# Designing a minibinder against an AAA family ATPase

The target is an AAA family ATPase from Chrysiogenaceae, possibly a single domain of the protein.

Target sequence: MIYAFCGLSGTGKSYLAHLFSEATGYPHLQSDVIRKELAGMGPLEQSASHPGSNIYTPAFSRQTYTTMIQRALEHPHAIVDATFTCQWQRNLLAGTGAPHWYILCQAPEEVIRQRIIQRQQRADNPSEADLDIYLLQKKSFEPFASHERVLRIDTYTQSPWKAVNDILQSISPEDDQKQHP

Starting binder sequence: MSRRERRELRRMIRELRRLYRELKRHGAPPELLEAVFWLEQIMKNIKNINPGRRMFFRVKREAERFLRRRRRR

In silico complex, binder last:
């Protein structure tokens, strides 16, 4: 099973994905980290320090998603962490034939804006998303198709621990059917 | 999961229930109360005990640290 944690920047996606990784032991593969790795950068290094290299082009993003998904396929269960706002990104995952669910993280816009501003001030953040990138991502968001399996999680009013429990209750890998608490 | 591991899991669940009552009695922050409460529910759904052990001991340390501070003068 691949768990695709998705949503706009500032929705708390990566925090929830990390907590879910802790609860399950499943590897947490982050597009922001992989993108910088493919560019020969450290996970906290800023891309602005490498003029003439744009790691956010559509071509580079395709390479990032492809690498992330291919690494996820090396495991029986994995967590992929990216926006997945565009159908082409979701089609890369679907094209593998692997069973997967989208975990769509949502929060009120004012909360998202504050989280982005505060996150940009932190030294331990691999994401370079700012308010302009958030607005672009929001504008380019393509609704999920009816055949796509989506679990929507409110990350603002709900404890992240409750959200992890909800994912476990709603999405059961095939081998979970043999577990009898 | 083995019979021994299931017994260990049940013991951890009971300890989380005890910690929740103690934390509530001593006015613990909502974030800590929710972590203890929902970790109990998460552990009921876990198929691999190893991640559950790590989370349990981390949350238990946070709970006991809070309770020790409440006993200080």
């Amino acid at each position: 099973m691949i768990y695709a944690f998705c949503g706009l920047s500032g929705t708390g996606k990566s925090y929830l994905a990390h907590l879910f990784s802790e609860a399950t032991g499943y590897p947490h593969l982050q597009s922001d980290v992989i993108r910088k790795e493919l560019a020969g950068m450290g996970p906290l290094e800023q891309s602005a320090s490498h003029p003439g290299s744009n790691i956010y082009t559509p071509a580079f993003s395709r390479q990032t998603y492809t690498t992330m998904i291919q690494r996820a396929l090396e495991h029986p269960h994995a967590i992929v962490d990216a926006t997945f706002t565009c159908q082409w990104q979701r089609n890369l995952l679907a094209g593998t034939g692997a069973p997967h669910w989208y975990i769509l993280c949502q929060a009120p816009e004012e909360v998202i804006r504050q989280r982005i501003i505060q996150r940009q001030q932190r030294a331990d953040n691999p994401s370079e998303a700012d308010l302009d990138i958030y607005l672009l991502q929001k504008k380019s968001f393509e609704p999920f198709a009816s055949h796509e399996r989506v679990l929507r999680i409110d990350t603002y009013t709900q404890s992240p621990w409750k959200a992890v429990n909800d994912i476990l209750q709603s999405i059961s890998p095939e081998d979970d059917q043999k577990q009898h608490p | 999961m083995s019979r021994r591991e299931r017994r260990e899991l049940r013991r951890m669940i009971r300890e989380l229930r005890r910690l929740y009552r103690e934390l509530k009695r001593h006015g613990a922050p909502p974030e800590l109360l929710e972590a203890v409460f929902w970790l109990e529910q998460i552990m009921k759904n876990i198929k691999n005990i190893n991640p559950g052990r790590r989370m349990f001991f981390r949350v238990k340390r946070e709970a006991e640290r809070f309770l020790r501070r409440r006993r200080r003068r």

Every structure here is a prediction, and every effect on binding is judged by scoring those predicted interfaces, not by measurement.

## Around the target's Glu22 and Asn165

Problem: The starting binder is the reference, the design that a new one must beat. Its Arg54, on helix 3, only grazes the target's Glu22. What happens with tyrosine in place of Arg54?

Solution: Predicted affinity falls. Tyr54 finds no lasting contact, and the binder's Asn45 loses a hydrogen bond to the target's Gln169. Arginine may offer a useful positive charge near the acidic Glu22, even with little direct contact. The reference stays.

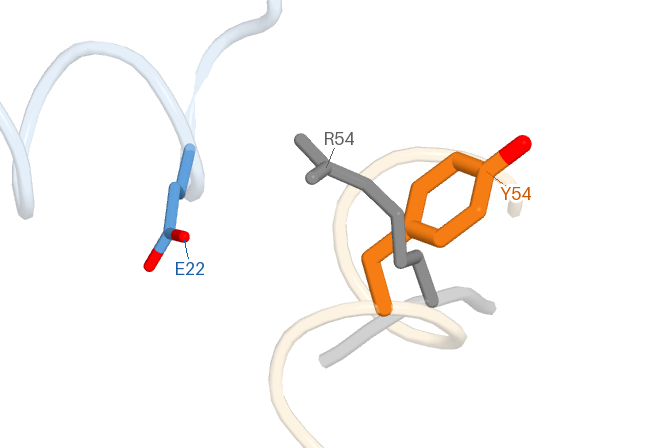
Tyrosine in place of Arg54 near Glu22, with the old side chain in gray, the new one in orange and the target in blue. Throughout, dashed lines are the polar contacts of just the one model drawn; a bond that most other predictions lack is treated as absent in the text.

Problem: Asn45, on the binder's helix 2, hydrogen-bonds to the target's Asn165 and Gln169. How does aspartate in place of Asn45 fare?

Solution: It brings a large predicted loss, and the binder can no longer be placed reliably on the target. Aspartate has nearly the shape of asparagine, but it is negatively charged and its side chain cannot donate a hydrogen bond. Either difference could make it a poor partner for these two amides.

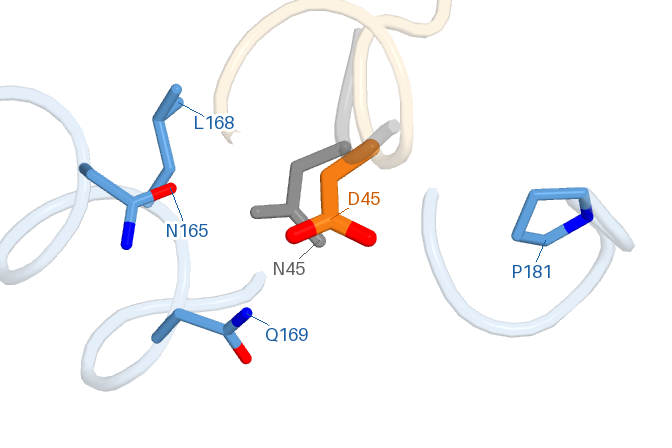
Aspartate in place of Asn45, laid onto the reference pose, with the target's Asn165, Leu168 and Gln169.

Problem: Trp38, also on helix 2, lies against the target's Trp161, Lys162 and Asn165. What does glutamate in place of Trp38 do?

Solution: This design is far inferior by the score, and its binding mode is uncertain. Glutamate might in principle pair with Lys162, but that probably cannot make up for a broad ring system covering three target residues. Trp38 stays.

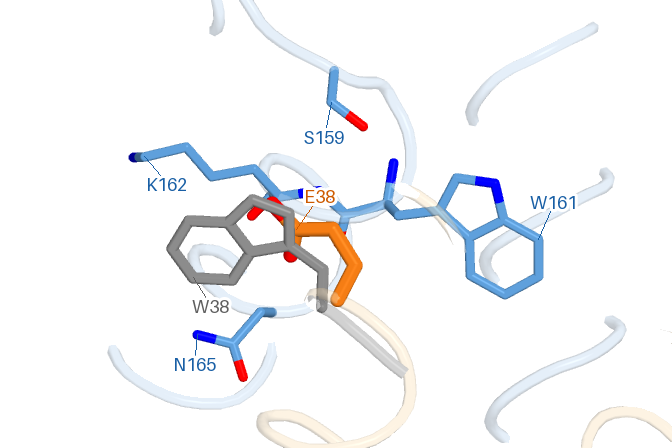
Glutamate in place of Trp38, overlaid on the reference pose, with the target's Ser159, Trp161, Lys162 and Asn165.

## Beside the target's Ser159

Problem: The binder's Glu34, on helix 2, rests against the target's Ser159, while Arg70 on helix 3 has no consistent partner. What follows from aspartate in place of Glu34 together with asparagine in place of Arg70?

Solution: The pair gives a predicted gain and becomes the reference. Asp34 still rests against Ser159, Asn70 makes no lasting contact, and the binder's Asn45 gives up its bond to the target's Gln169. A shorter acid may fit better beside Ser159, but the contacts do not explain the gain, and neither mutation can take the credit alone.

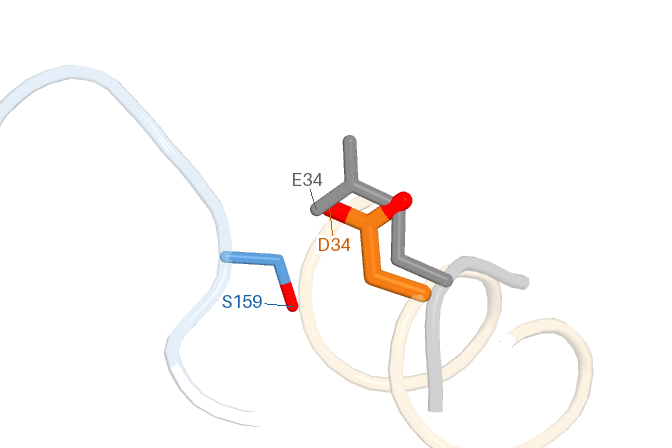
Aspartate in place of Glu34, beside the target's Ser159.

Problem: The binder's Asp34 now sits against the target's Ser159. How does serine in place of Asp34 compare?

Solution: Predicted affinity drops, so Asp34 stays. Ser34 does form a hydrogen bond to Ser159, which shows that a new bond need not mean a better design. The charge or bulk of aspartate may be worth more here.

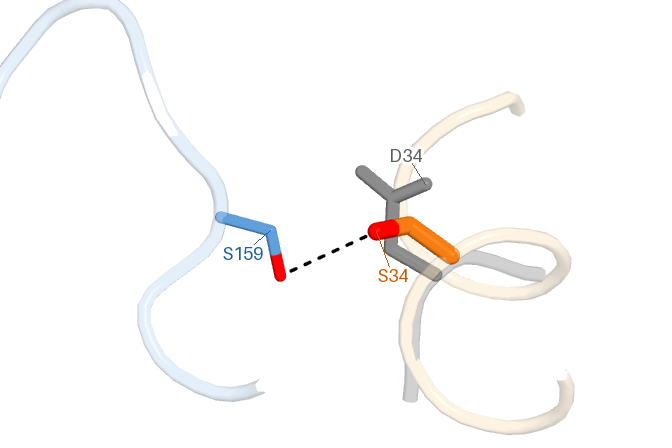
Serine in place of Asp34, with the target's Ser159.

## Across the target's Glu22 and Trp161

Problem: Arg58, on the binder's helix 3, forms a salt bridge with the target's Glu22. What is the effect of lysine in place of Arg58?

Solution: The result is a predicted loss. Lys58 keeps the salt bridge, so charge alone does not seem to account for arginine's advantage. Its longer reach and flat guanidinium group, which can engage both oxygens of a carboxylate, probably suit Glu22 better.

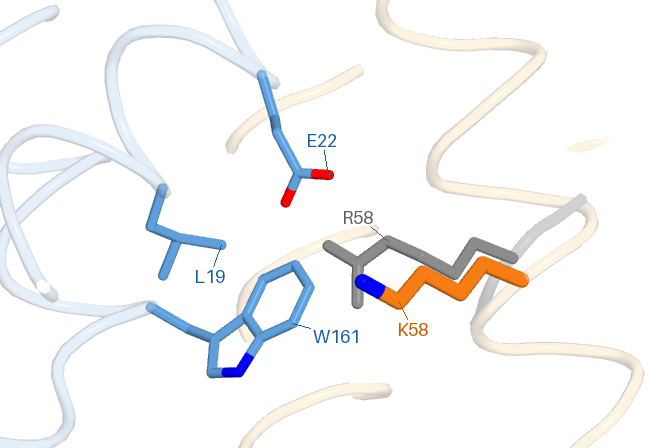
Lysine in place of Arg58, with the target's Leu19, Glu22 and Trp161.

Problem: The binder's neighbouring Val59 packs against the target's Trp161. What about leucine in place of Val59?

Solution: The design is inferior by the score, and Val59 is kept. Leu59 touches the same tryptophan, so the contacts offer no clear explanation. The longer side chain may fit less comfortably in a space that valine already fills.

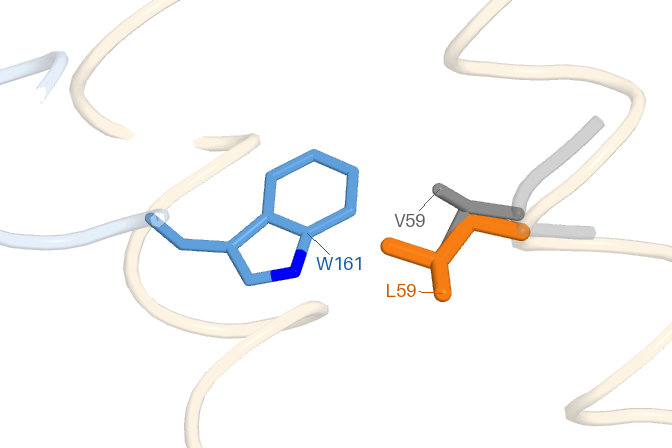
Leucine in place of Val59, against the target's Trp161.

Problem: The binder's Trp38 covers the target's Trp161, Lys162 and Asn165. Where does phenylalanine in place of Trp38 leave the design?

Solution: Predicted affinity falls. Phe38 reaches the same three residues, but the binder's Asn45 loses its hydrogen bond to the target's Asn165, and the binder's Pro51 leaves the target's Ala23. The smaller ring may seat the binder differently. Since glutamate does much worse, this position appears to favor aromatic surface, with tryptophan supplying the most.

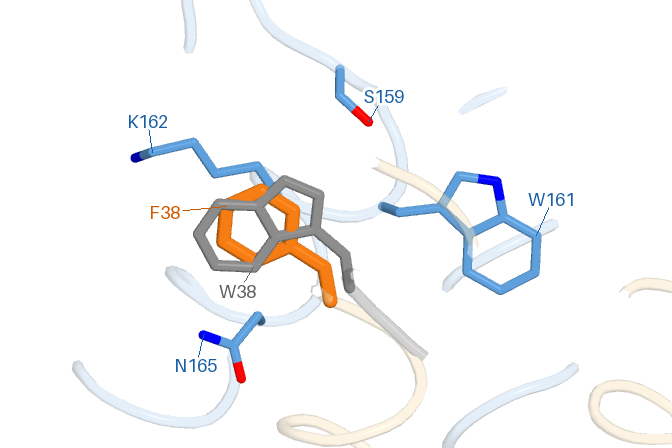
Phenylalanine in place of Trp38, with the target's Ser159, Trp161, Lys162 and Asn165.

## Along binder helices 2 and 3

Problem: In the reference, the binder's Asn45 hydrogen-bonds only to the target's Asn165. How does arginine in place of Asn45 perform?

Solution: Predicted affinity rises, and this design becomes the reference. Arg45 keeps the bond to Asn165 and also lies along the target's Leu168 and Gln169. Its long stem can pack while its tip donates hydrogen bonds. A preference for a donor would fit all three residues tried here, as asparagine and arginine have one and aspartate does not.

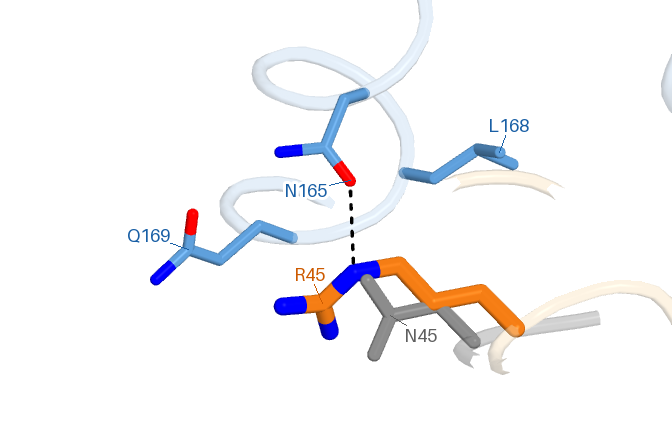
Arginine in place of Asn45, with the target's Asn165, Leu168 and Gln169.

Problem: Ile46, in the binder's loop between helices 2 and 3, brushes the target's Ala23, and Arg58 pairs with the target's Glu22. What comes of glutamate in place of Ile46 plus tyrosine in place of Arg58?

Solution: The predicted loss is large, and no convincing bound arrangement emerges. Tyrosine cannot form the salt bridge, and glutamate puts a charge where a nonpolar residue meets Ala23. Either could be responsible, or both. The reference is unchanged.

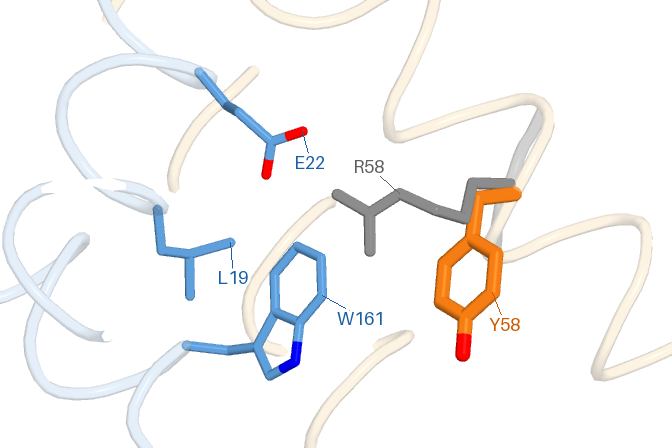
Tyrosine in place of Arg58, superimposed on the reference pose, with the target's Leu19, Glu22 and Trp161.

Problem: The binder's Asp34 touches the target's Ser159, and Val59 touches the target's Trp161. How does a design do with tyrosine in place of Asp34 and leucine in place of Val59?

Solution: It is far inferior by the score, with no trustworthy placement on the target. Leu59 alone gave a more moderate loss in an earlier reference, which suggests that the bulky, uncharged Tyr34 adds to the damage. Tyr34 is not tested alone, however.

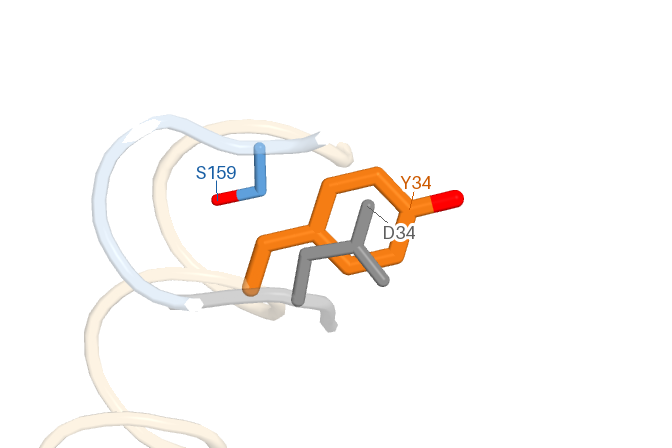
Tyrosine in place of Asp34, near the target's Ser159.

Problem: While the binder's Asp34 meets the target's Ser159, Ile42 on helix 2 nestles among the target's Trp161, Val164, Asn165 and Leu168. What happens with glutamate in place of Asp34 and valine in place of Ile42?

Solution: Predicted affinity falls sharply, and the binder's position becomes uncertain. The starting design accommodates Glu34, so suspicion leans toward Val42, which is one carbon shorter than isoleucine and may underfill this largely hydrophobic patch. The paired mutations cannot settle the matter, and neither is kept.

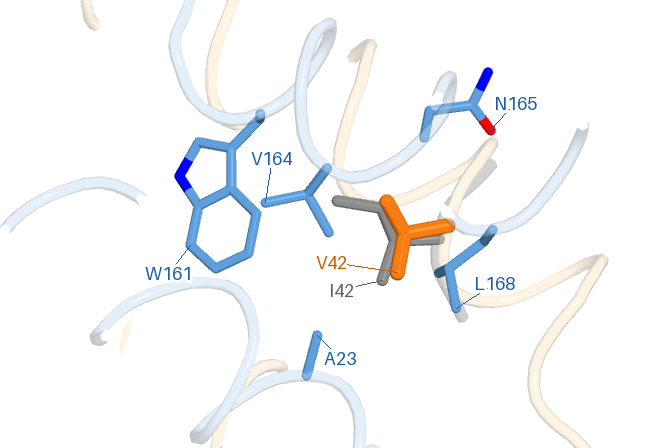
Valine in place of Ile42, with the target's Ala23, Trp161, Val164, Asn165 and Leu168.

## The target's Trp161 and the binder's loop

Problem: Ala35, on the binder's helix 2, touches the target's Trp161 with its methyl group. What does methionine in place of Ala35 do?

Solution: There is a predicted gain, and the design takes over as the reference. Met35 also lies against Trp161, while the binder's Asp34 shifts from simple packing to a hydrogen bond with the target's Ser159. The flexible, sulfur-containing side chain probably covers more of the indole ring than alanine can.

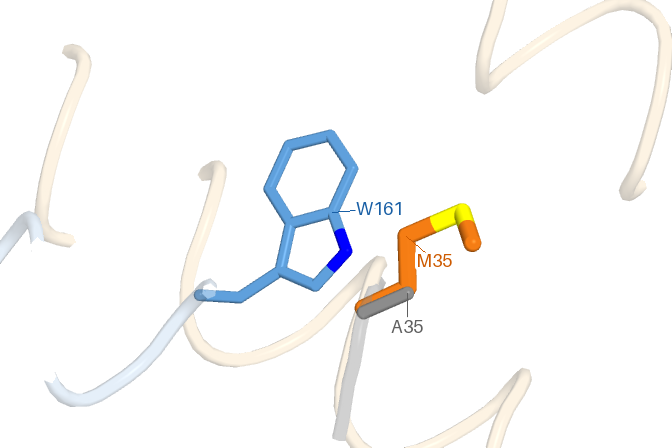
Methionine in place of Ala35, against the target's Trp161.

Problem: Lys47, in the binder's loop, skims the target's Glu174, and Pro51 on helix 3 sits against the target's Ala23, Thr24 and Gly25. What results from leucine in place of Lys47 with glutamine in place of Pro51?

Solution: The pair brings a large predicted loss and is dropped. Leu47 has no lasting contact, and Gln51 retains only Gly25. The binder's Ile46 now packs against Ala23, but Arg45 loses its bond to the target's Asn165. Proline's compact, rigid ring may suit the turn that ends this target helix, although the two mutations are not separated.

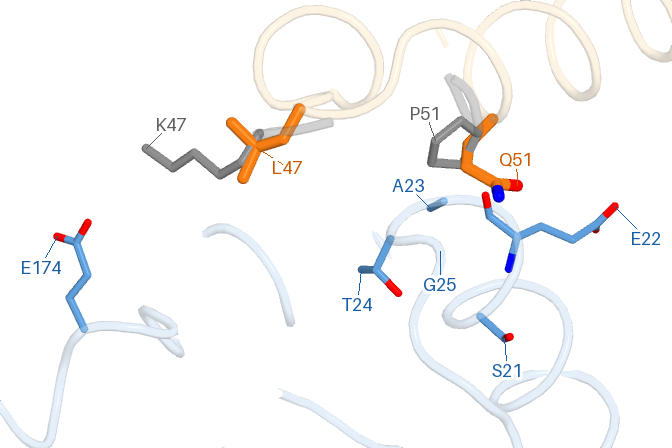
Glutamine in place of Pro51 and leucine in place of Lys47, with the target's Ala23, Thr24, Gly25 and Glu174.

Problem: Leu39, on the binder's helix 2, also packs against the target's Trp161. How does threonine in place of Leu39 fare?

Solution: It is inferior by the score, so Leu39 stays. Thr39 hardly reaches Trp161, and the binder's Met55 and Val59 lose their contacts with that ring as well. Leucine seems to support a hydrophobic cluster spanning both helices, which the smaller, more polar threonine cannot maintain.

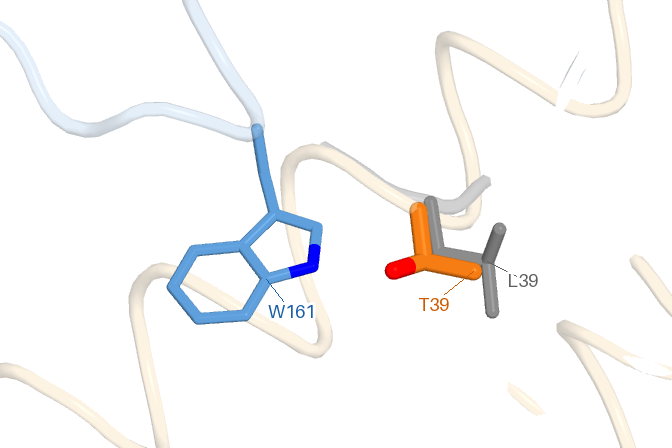
Threonine in place of Leu39, beside the target's Trp161.

Problem: The binder's Lys47 makes only glancing contact with the target's Glu174. What is the effect of aspartate in place of Lys47?

Solution: Predicted affinity is essentially unchanged, and the reference stays. Asp47 just brushes the target's Tyr26. If reversing the charge matters so little, this position probably contributes little, which points tentatively to Gln51 as the trouble in the earlier pair.

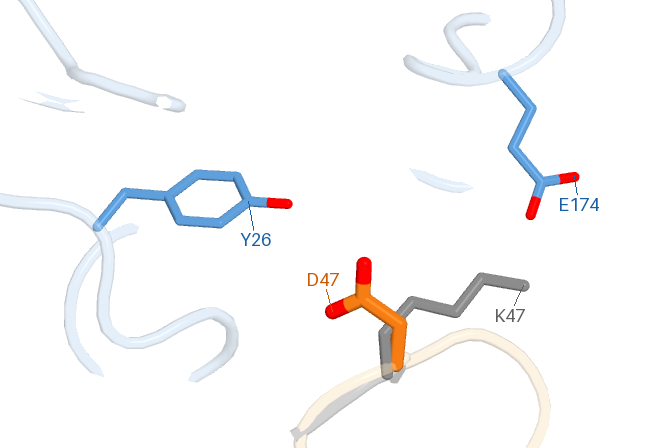
Aspartate in place of Lys47, with the target's Tyr26 and Glu174.

## What this target wants from a binder

The best design carries aspartate in place of Glu34, methionine in place of Ala35, arginine in place of Asn45 and asparagine in place of Arg70. It is far superior to the start by the score, and its interface is predicted with confidence.

Final binder sequence: MSRRERRELRRMIRELRRLYRELKRHGAPPELLDMVFWLEQIMKRIKNINPGRRMFFRVKREAERFLRRNRRR

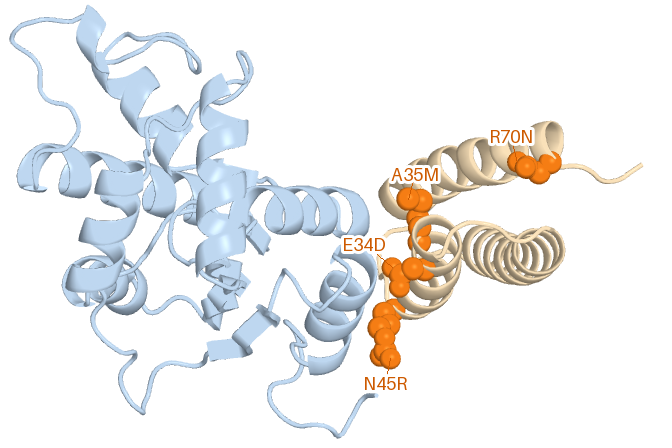
The whole final complex, with the target in pale blue, the binder in pale orange and the side chains that differ from the start as orange spheres.

Above all, the predictions favor a close-fitting hydrophobic cluster around the target's Trp161, built from the binder's Met35, Trp38, Leu39, Ile42, Met55 and Val59. Position 38 does best with a large aromatic, 39 with leucine and 35 with flexible nonpolar bulk. More bulk is not favored everywhere, since valine beats leucine at 59.

Around this core, the predictions favor a long hydrogen-bond donor at binder position 45, reaching the target's Asn165, Leu168 and Gln169, and arginine at 58 to pair with the target's Glu22. The evidence is weaker for a short acid at 34 beside the target's Ser159 and for proline at 51 against the target's Ala23 to Gly25. Arg54 is preferred to tyrosine despite its slight contact, while position 47 tolerates either charge.

The changes to avoid, as far as these predictions go, are acids at binder positions 38 and 45, smaller side chains at 38, 39 and probably 42, and anything that weakens the arginine salt bridge to the target's Glu22.